The target is the DUF86 domain-containing protein of Desulfuribacillus alkaliarsenatis.

Target sequence: MLTKKIADLQKNILLLEQIKAEISIDNLHEDEVKYWAIERGLQLSVEIVIDIANILISANDWETPDTYRETLLKLGEKEIVPKAFAEKISGMAHFRNILVHDYLEMDENILKEVLTVGIADIVKYIDYVNRYLKS

Starting nanobody, numbered sequentially along the chain: QVQLQESGGGLVQAGGSLRLSCAASGYVDDITSMGWYRQAPGKEREFVAAIFGRDSTNYADSVKGRFTISRDNAKNTVYLQMNSLKPEDTAVYYCAAKNSMWNDKKYWGQGTQVTVSS

A model of the two together, with the target as the first chain:
Amino acid sequence: MLTKKIADLQKNILLLEQIKAEISIDNLHEDEVKYWAIERGLQLSVEIVIDIANILISANDWETPDTYRETLLKLGEKEIVPKAFAEKISGMAHFRNILVHDYLEMDENILKEVLTVGIADIVKYIDYVNRYLKS
Amino acid sequence: QVQLQESGGGLVQAGGSLRLSCAASGYVDDITSMGWYRQAPGKEREFVAAIFGRDSTNYADSVKGRFTISRDNAKNTVYLQMNSLKPEDTAVYYCAAKNSMWNDKKYWGQGTQVTVSS
Repeated sequence: MLTKKIADLQKNILLLEQIKAEISIDNLHEDEVKYWAIERGLQLSVEIVIDIANILISANDWETPDTYRETLLKLGEKEIVPKAFAEKISGMAHFRNILVHDYLEMDENILKEVLTVGIADIVKYIDYVNRYLKS
Repeated sequence: QVQLQESGGGLVQAGGSLRLSCAASGYVDDITSMGWYRQAPGKEREFVAAIFGRDSTNYADSVKGRFTISRDNAKNTVYLQMNSLKPEDTAVYYCAAKNSMWNDKKYWGQGTQVTVSS
């Protein structure tokens, strides 16, 4: 289950990088179909990050937090990822909520920033999880 | 703990230029984005420009083509070159830094006044 979630996340990252290479970052709406794919791909990726966190929490019999933000923070508390990194990525919960519930509030500048530097955070998350699983 | 120090503000005639600087100090290794916001009297603070990643930039529509943001990574310093200044650009300009692209928590400078006379 965890192995499949990690593979799905890696696949989503590859697809996002492919779309990123095919678009103009300064004109995201030039291709509306790719724009939809970007939003959906980012949403799915963040949801898989949270799914992995929940699987790790459950596998250790720790109490499941009430919110996605607290779920990500718990990985830092339990030293699965560095505490500073958990704090950094806990904002993924807010970002996901905008995509799902408040899409009219999605600032294109935020999408540009996430596409430019945010994907690296997801890659780093996978690396921390893999290191944890090998220890 | 990131500290931000702006400089370069002042009084300038319409059509003139100014260059703002923002030096970051303290725990700077995790900064992912730096940028500028401004606040005119009686208005809300608004986004001006940001620089992130490998010199990727964003600009507010009102400043595109007139303002240029740049960075000197060796000095942990961000610059805002402001050309073709208008009275509407009069504001306190604030430097901001973020350590995550996923949330809106920002570290702020104290601000520097830019005044554009007609």

All structures and effects on binding are computed predictions, not measurements, and may be mistaken.

## Trial 1

In the binder's CDR3, serine 100 is mutated to aspartate and tryptophan 102 to leucine. Neither has assignable contacts, because the starting nanobody cannot be placed reliably on the target. The pair is predicted to be deleterious. Placement remains uncertain, so contacts cannot explain the result.

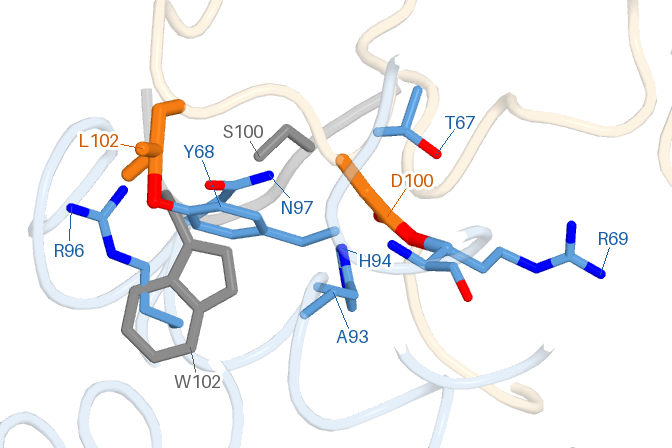
Serine 100 to aspartate and tryptophan 102 to leucine near target Tyr68, Arg69 and His94, with the parent overlaid on the new pose (old side chains gray, new orange, target residues blue). Throughout, dashed lines are the polar contacts of just the one model drawn; some don't hold up in repeat predictions, and the text doesn't count them.

## Trial 2

Serine 56 to tyrosine in CDR2 is combined with tryptophan 102 to glutamate, again with no known contacts beforehand. The variant comes out behind in the prediction and also lacks a dependable binding mode.

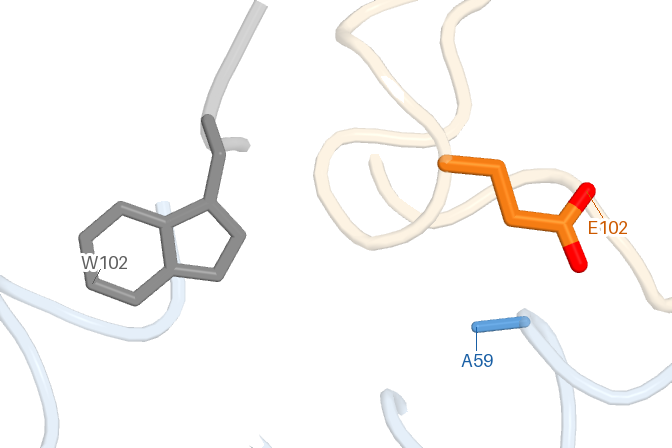
Tryptophan 102 to glutamate near target Ala59, with the parent overlaid on the new pose.

## Trial 3

Serine 56, still without a defined partner, is mutated to tryptophan. The predicted effect is negative. A large aromatic group here does not settle the pose, and the starting design remains the parent sequence.

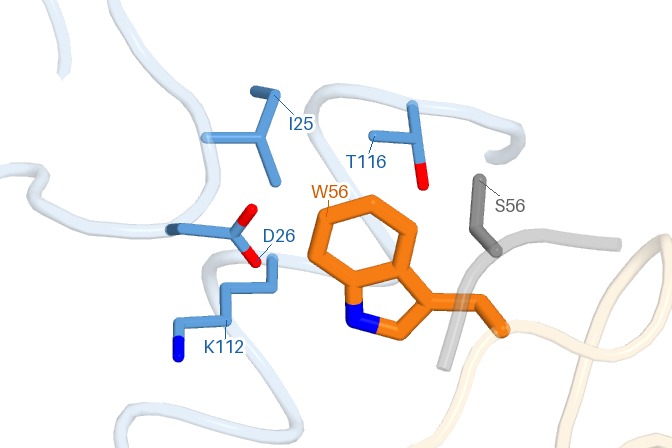
Serine 56 to tryptophan, with target Ile25, Asp26, Lys112 and Thr116.

## Trial 4

Two more residues of unknown contacts change together: phenylalanine 52 to tyrosine in CDR2 and methionine 101 to alanine in CDR3. The modelled interface improves, and both mutations enter the parent sequence.

The binder now adopts a credible pose. Tyr52 lies against target Lys112, Glu113 and Thr116, while Ala101 meets Glu113 and Val114 on the same helix. The short alanine may let CDR3 approach more closely, although this trial cannot separate the two mutations.

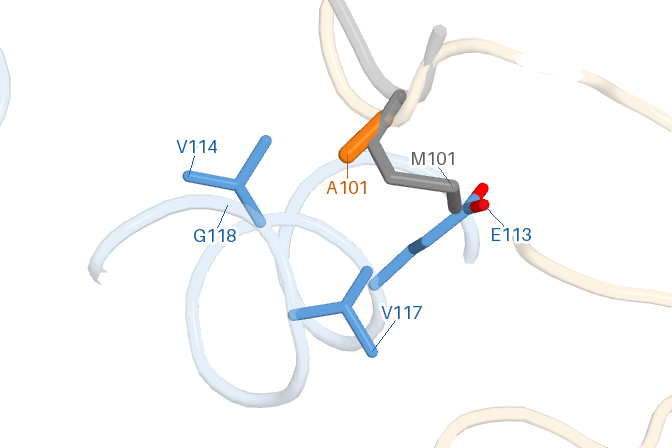
Methionine 101 to alanine, with target Glu113, Val114, Val117 and Gly118.

## Trial 5

Tyrosine 52 to serine accompanies tryptophan 102 to tyrosine. Tyr52 covers the helix just described. Trp102 occupies a largely nonpolar pocket of target Val46, Gly91, Met92, Phe95, Val114, Gly118 and Ile122, and hydrogen-bonds to Asp121.

The pair is predicted to destabilize the complex severely. A reliable pose is lost, perhaps because two aromatic anchors are altered at once.

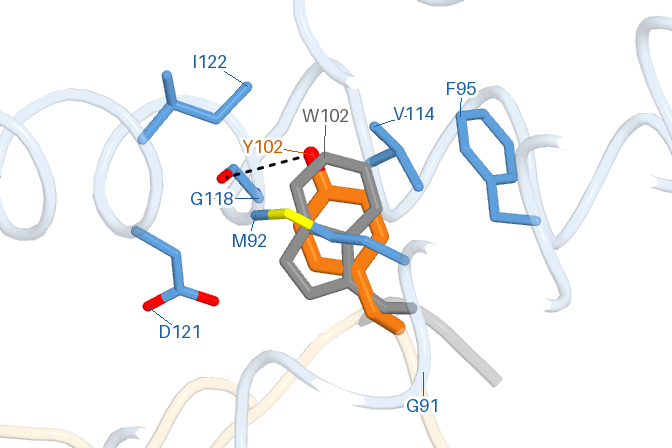
Tryptophan 102 to tyrosine, with target Met92, Phe95, Val114 and Asp121.

## Trial 6

Asparagine 58 in CDR2, which hydrogen-bonds to target Asn109 and Lys112, is mutated to glycine. The mutation is predicted to be beneficial and is carried forward.

Gly58 only grazes those residues, and binder Thr32 loses its hydrogen bond to target Glu113. In exchange, binder Ser56 reaches target Thr116, while Trp102 and Asn103 hydrogen-bond to the target backbone at Gly118 and Glu87, respectively. Removing the side chain probably lets the binder settle into a better overall fit.

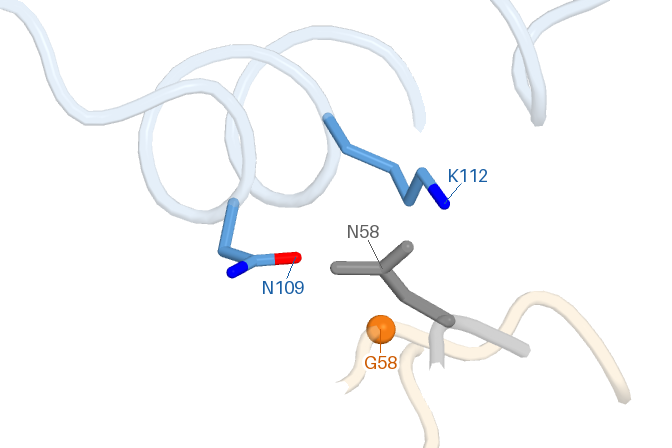
Asparagine 58 to glycine, with target Asn109 and Lys112.

## Trial 7

Serine 56, now resting against target Thr116, is mutated to aspartate. The modelled interface deteriorates.

Asp56 adds contact with target Ile25, and binder Thr32 and Tyr52 gain hydrogen bonds, but those from Thr57 to target Lys112 and from Trp102 to target Gly118 disappear. Binder Asp104 also approaches the like-charged target Asp107. That repulsion, along with a carboxylate beside nonpolar Ile25, may outweigh the gains.

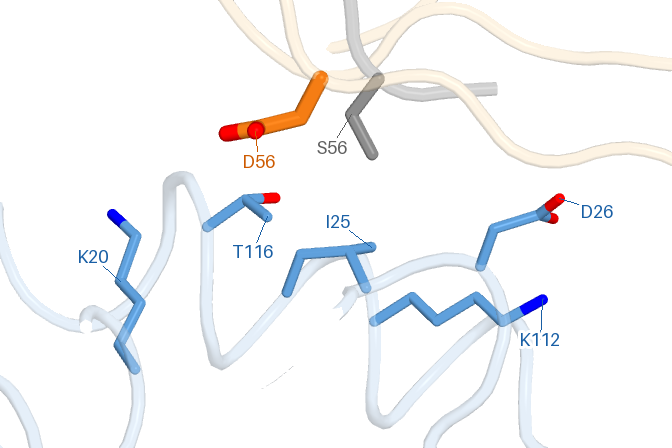
Serine 56 to aspartate, with target Ile25, Asp26, Lys112 and Thr116.

## Trial 8

Tyrosine 52, whose ring spans target Lys112, Glu113 and Thr116, is mutated to leucine. The predicted effect is strongly negative.

Leu52 retains the first two contacts, but neither it nor Ser56 reaches Thr116. Hydrogen bonds from binder Ser33 to target Glu113 and from Trp102 to target Gly118 are also lost. A flat ring seems to support this region in a way that a branched aliphatic chain cannot.

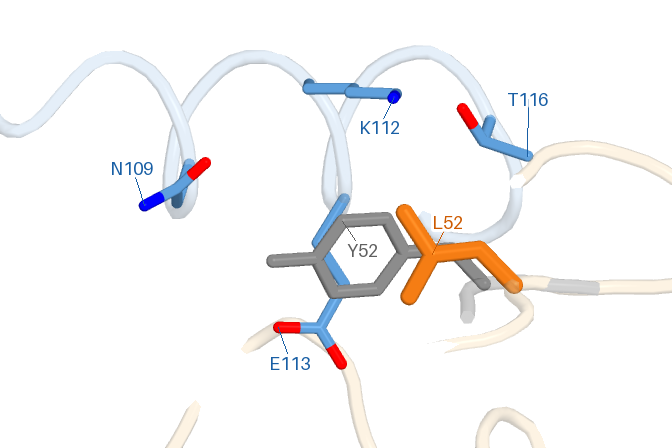
Tyrosine 52 to leucine, with target Asn109, Lys112, Glu113 and Thr116.

## Trial 9

Tryptophan 102 is mutated to phenylalanine. The indole fills the nonpolar pocket, and the residue hydrogen-bonds to target Gly118 and Asp121. This variant comes out ahead in the prediction and becomes the parent sequence.

Phe102 gives up those bonds and the contact with target Val46, but stays among Ile89, Met92, Phe95 and Val114. Backbone-to-backbone hydrogen bonds now join it to target Gly91 and join binder Asn103 to target Lys88, replacing the bond to Glu87. Binder Ser100 takes over the bond to Asp121. The smaller ring plausibly preserves burial while letting the loop lie closer against the target.

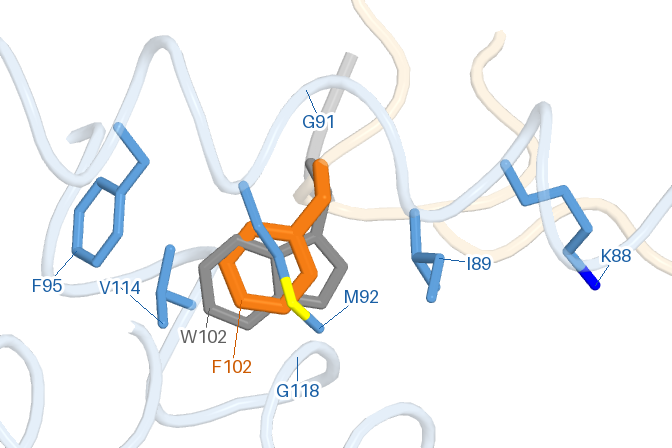
Tryptophan 102 to phenylalanine, with target Ile89, Gly91, Met92 and Phe95.

## Trial 10

Asparagine 99 to aspartate is paired with serine 100 to glycine. Both original residues touch target Lys88, and Ser100 hydrogen-bonds to its backbone and to target Asp121. Together the mutations are predicted to stabilize the complex, and both are retained.

Asp99 remains against Lys88, Gly100 makes only glancing contacts, and binder Ala101 gains target Val117. Charge complementarity with the lysine or the backbone freedom of glycine could repay the lost bonds, but neither is tested alone.

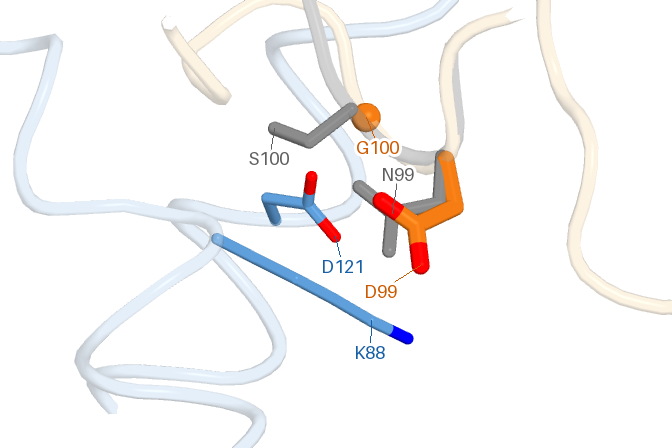
Asparagine 99 to aspartate and serine 100 to glycine, with target Lys88 and Asp121.

## Trial 11

Lysine 105 in CDR3, which has no persistent target contact, is mutated to glutamate. The charge reversal is predicted to be deleterious.

Glu105 likewise finds no partner. Binder Phe102 trades its hydrogen bond to target Gly91 for simple contact and loses Ile89 and Ile122, although the Asp99 backbone gains a bond to target Lys88. The effect appears indirect, possibly through a shift of the loop.

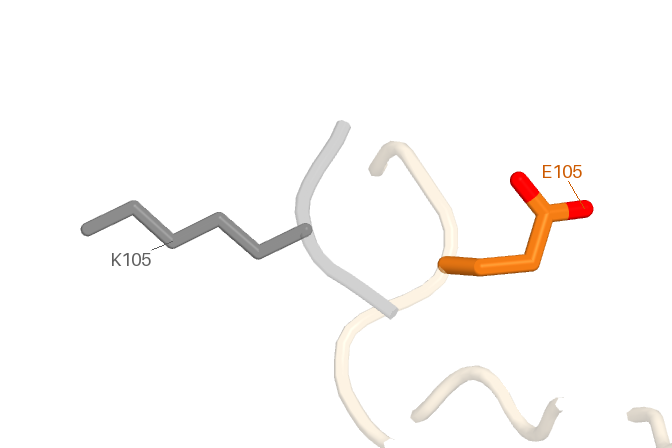
Lysine 105 to glutamate, with the parent overlaid on the new pose and no target residue near enough to draw.

## Trial 12

Serine 56, in contact with target Thr116, is mutated to valine. The predicted effect is positive, and valine joins the parent sequence.

Val56 keeps Thr116 and adds target Ile25 and Lys112. A compact nonpolar group probably suits the isoleucine and the aliphatic stem of the lysine, without the charge of aspartate or the bulk of tryptophan.

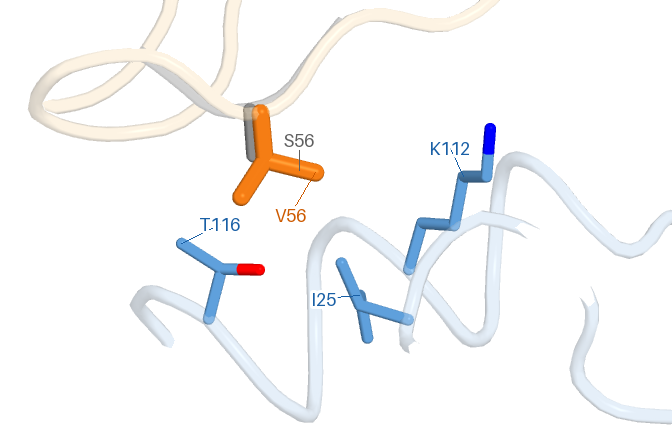
Serine 56 to valine, with target Ile25, Lys112 and Thr116.

## Trial 13

Tyrosine 52 to glutamine is combined with aspartate 99 to leucine. Tyr52 covers target Lys112, Glu113 and Thr116, and Asp99 now forms a salt bridge with target Lys88. The variant comes out far behind in the prediction.

Gln52 loses Lys112, Leu99 scarcely reaches Lys88, and the backbone of binder Tyr59 releases target Asn109. Loss of the ring and loss of the charge pair may both contribute.

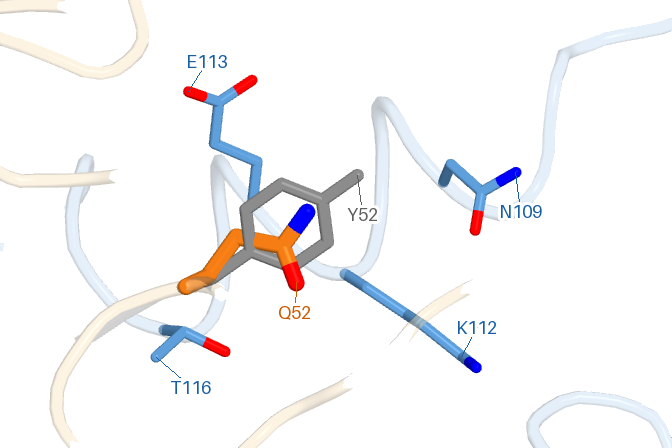
Tyrosine 52 to glutamine, with target Asn109, Lys112, Glu113 and Thr116.

## Trial 14

Tyrosine 52, with the same helix contacts, is returned to phenylalanine. The reversion is predicted to be roughly neutral, and the parent sequence keeps tyrosine.

Phe52 preserves those contacts and adds target Asn109, while binder Lys98 loses its packing against target Glu113. The ring thus seems to matter more than the hydroxyl. This hints that Ala101 drove the gain in trial 4, although the surrounding sequence has since changed.

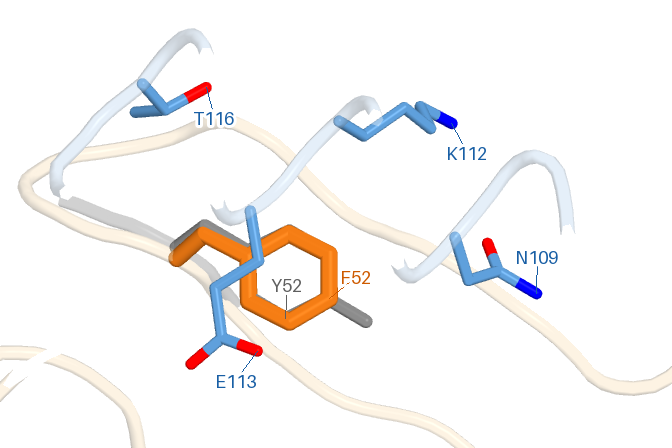
Tyrosine 52 to phenylalanine, with target Asn109, Lys112, Glu113 and Thr116.

## Trial 15

Tyrosine 52 to leucine is paired with glycine 58 to proline. Tyr52 lies along the target helix, where Gly58 brushes Asn109 and Lys112. The modelled interface deteriorates sharply.

Both replacements keep their neighbours, but the backbone hydrogen bonds from binder Thr57 and Tyr59 to target Lys112 and Asn109 vanish, and Val56 loses Lys112. Proline may distort this stretch of CDR2, though leucine alone is already very costly in trial 8.

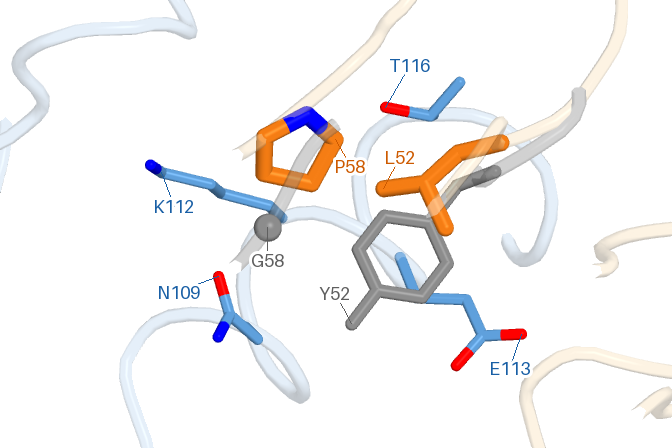
Tyrosine 52 to leucine and glycine 58 to proline, with target Asn109, Lys112, Glu113 and Thr116.

## Trial 16

Serine 33 to tyrosine in CDR1 accompanies aspartate 99 to glycine. Ser33 hydrogen-bonds to target Glu113, and Asp99 pairs with target Lys88. The combination is predicted to be highly deleterious.

Each replacement only skims its partner, and binder Val56 and Lys98 lose packing against target Lys112 and Glu113, respectively. Removing two polar anchors is the likely cause, with their shares unresolved.

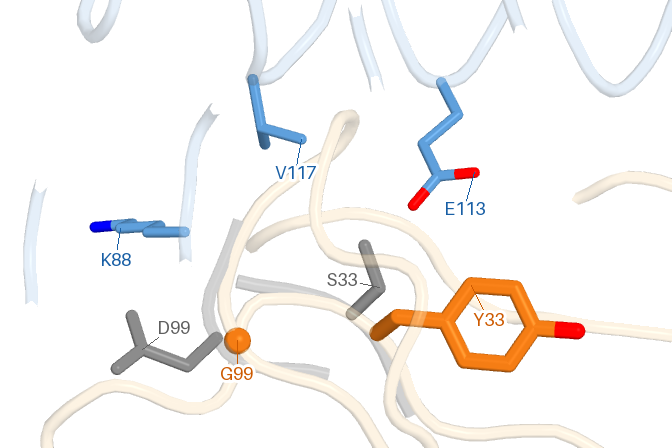
Serine 33 to tyrosine and aspartate 99 to glycine, with target Lys88, Glu113 and Val117.

## Final design and target preferences

The best design is the parent sequence established in trial 12, which comes out far ahead of the start in the prediction. It carries Tyr52, Val56, Gly58, Asp99, Gly100, Ala101 and Phe102.

Final sequence: QVQLQESGGGLVQAGGSLRLSCAASGYVDDITSMGWYRQAPGKEREFVAAIYGRDVTGYADSVKGRFTISRDNAKNTVYLQMNSLKPEDTAVYYCAAKDGAFNDKKYWGQGTQVTVSS

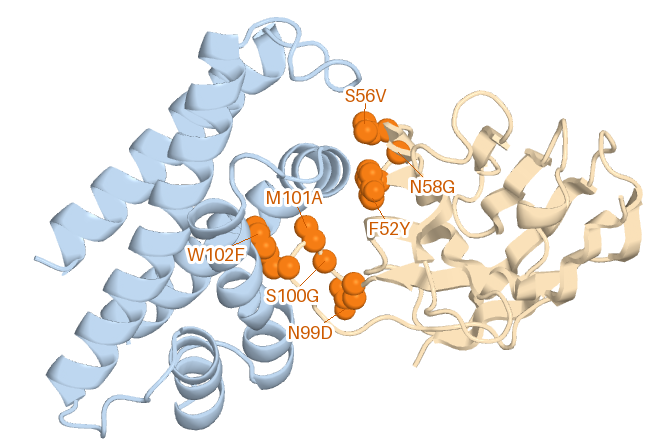
The final complex, with the target pale blue, the binder pale orange and side chains that differ from the start as orange spheres.

The predictions favor two aromatic anchors on the binder: phenylalanine at 102, in the pocket lined by target Met92, Phe95 and Val114, and tyrosine or phenylalanine at 52, across target Lys112, Glu113 and Thr116. Small residues are preferred around them, with valine at 56 facing target Ile25 and glycine at 58. Gly100 and Ala101 fit this pattern, although each arrives with another mutation.

Polar contacts complete the modelled interface. Binder Asp99 and Asp104 pair with target Lys88 and Arg69, while binder Ser33 and Lys98 engage target Glu113. The binder backbone adds hydrogen bonds at 57, 59, 102 and 103.

The predictions disfavor a nonaromatic residue at 52, aspartate at 56 and glutamate at 105. On the weaker evidence of paired mutations, they also disfavor proline at 58, tyrosine at 33 and loss of the negative charge at 99.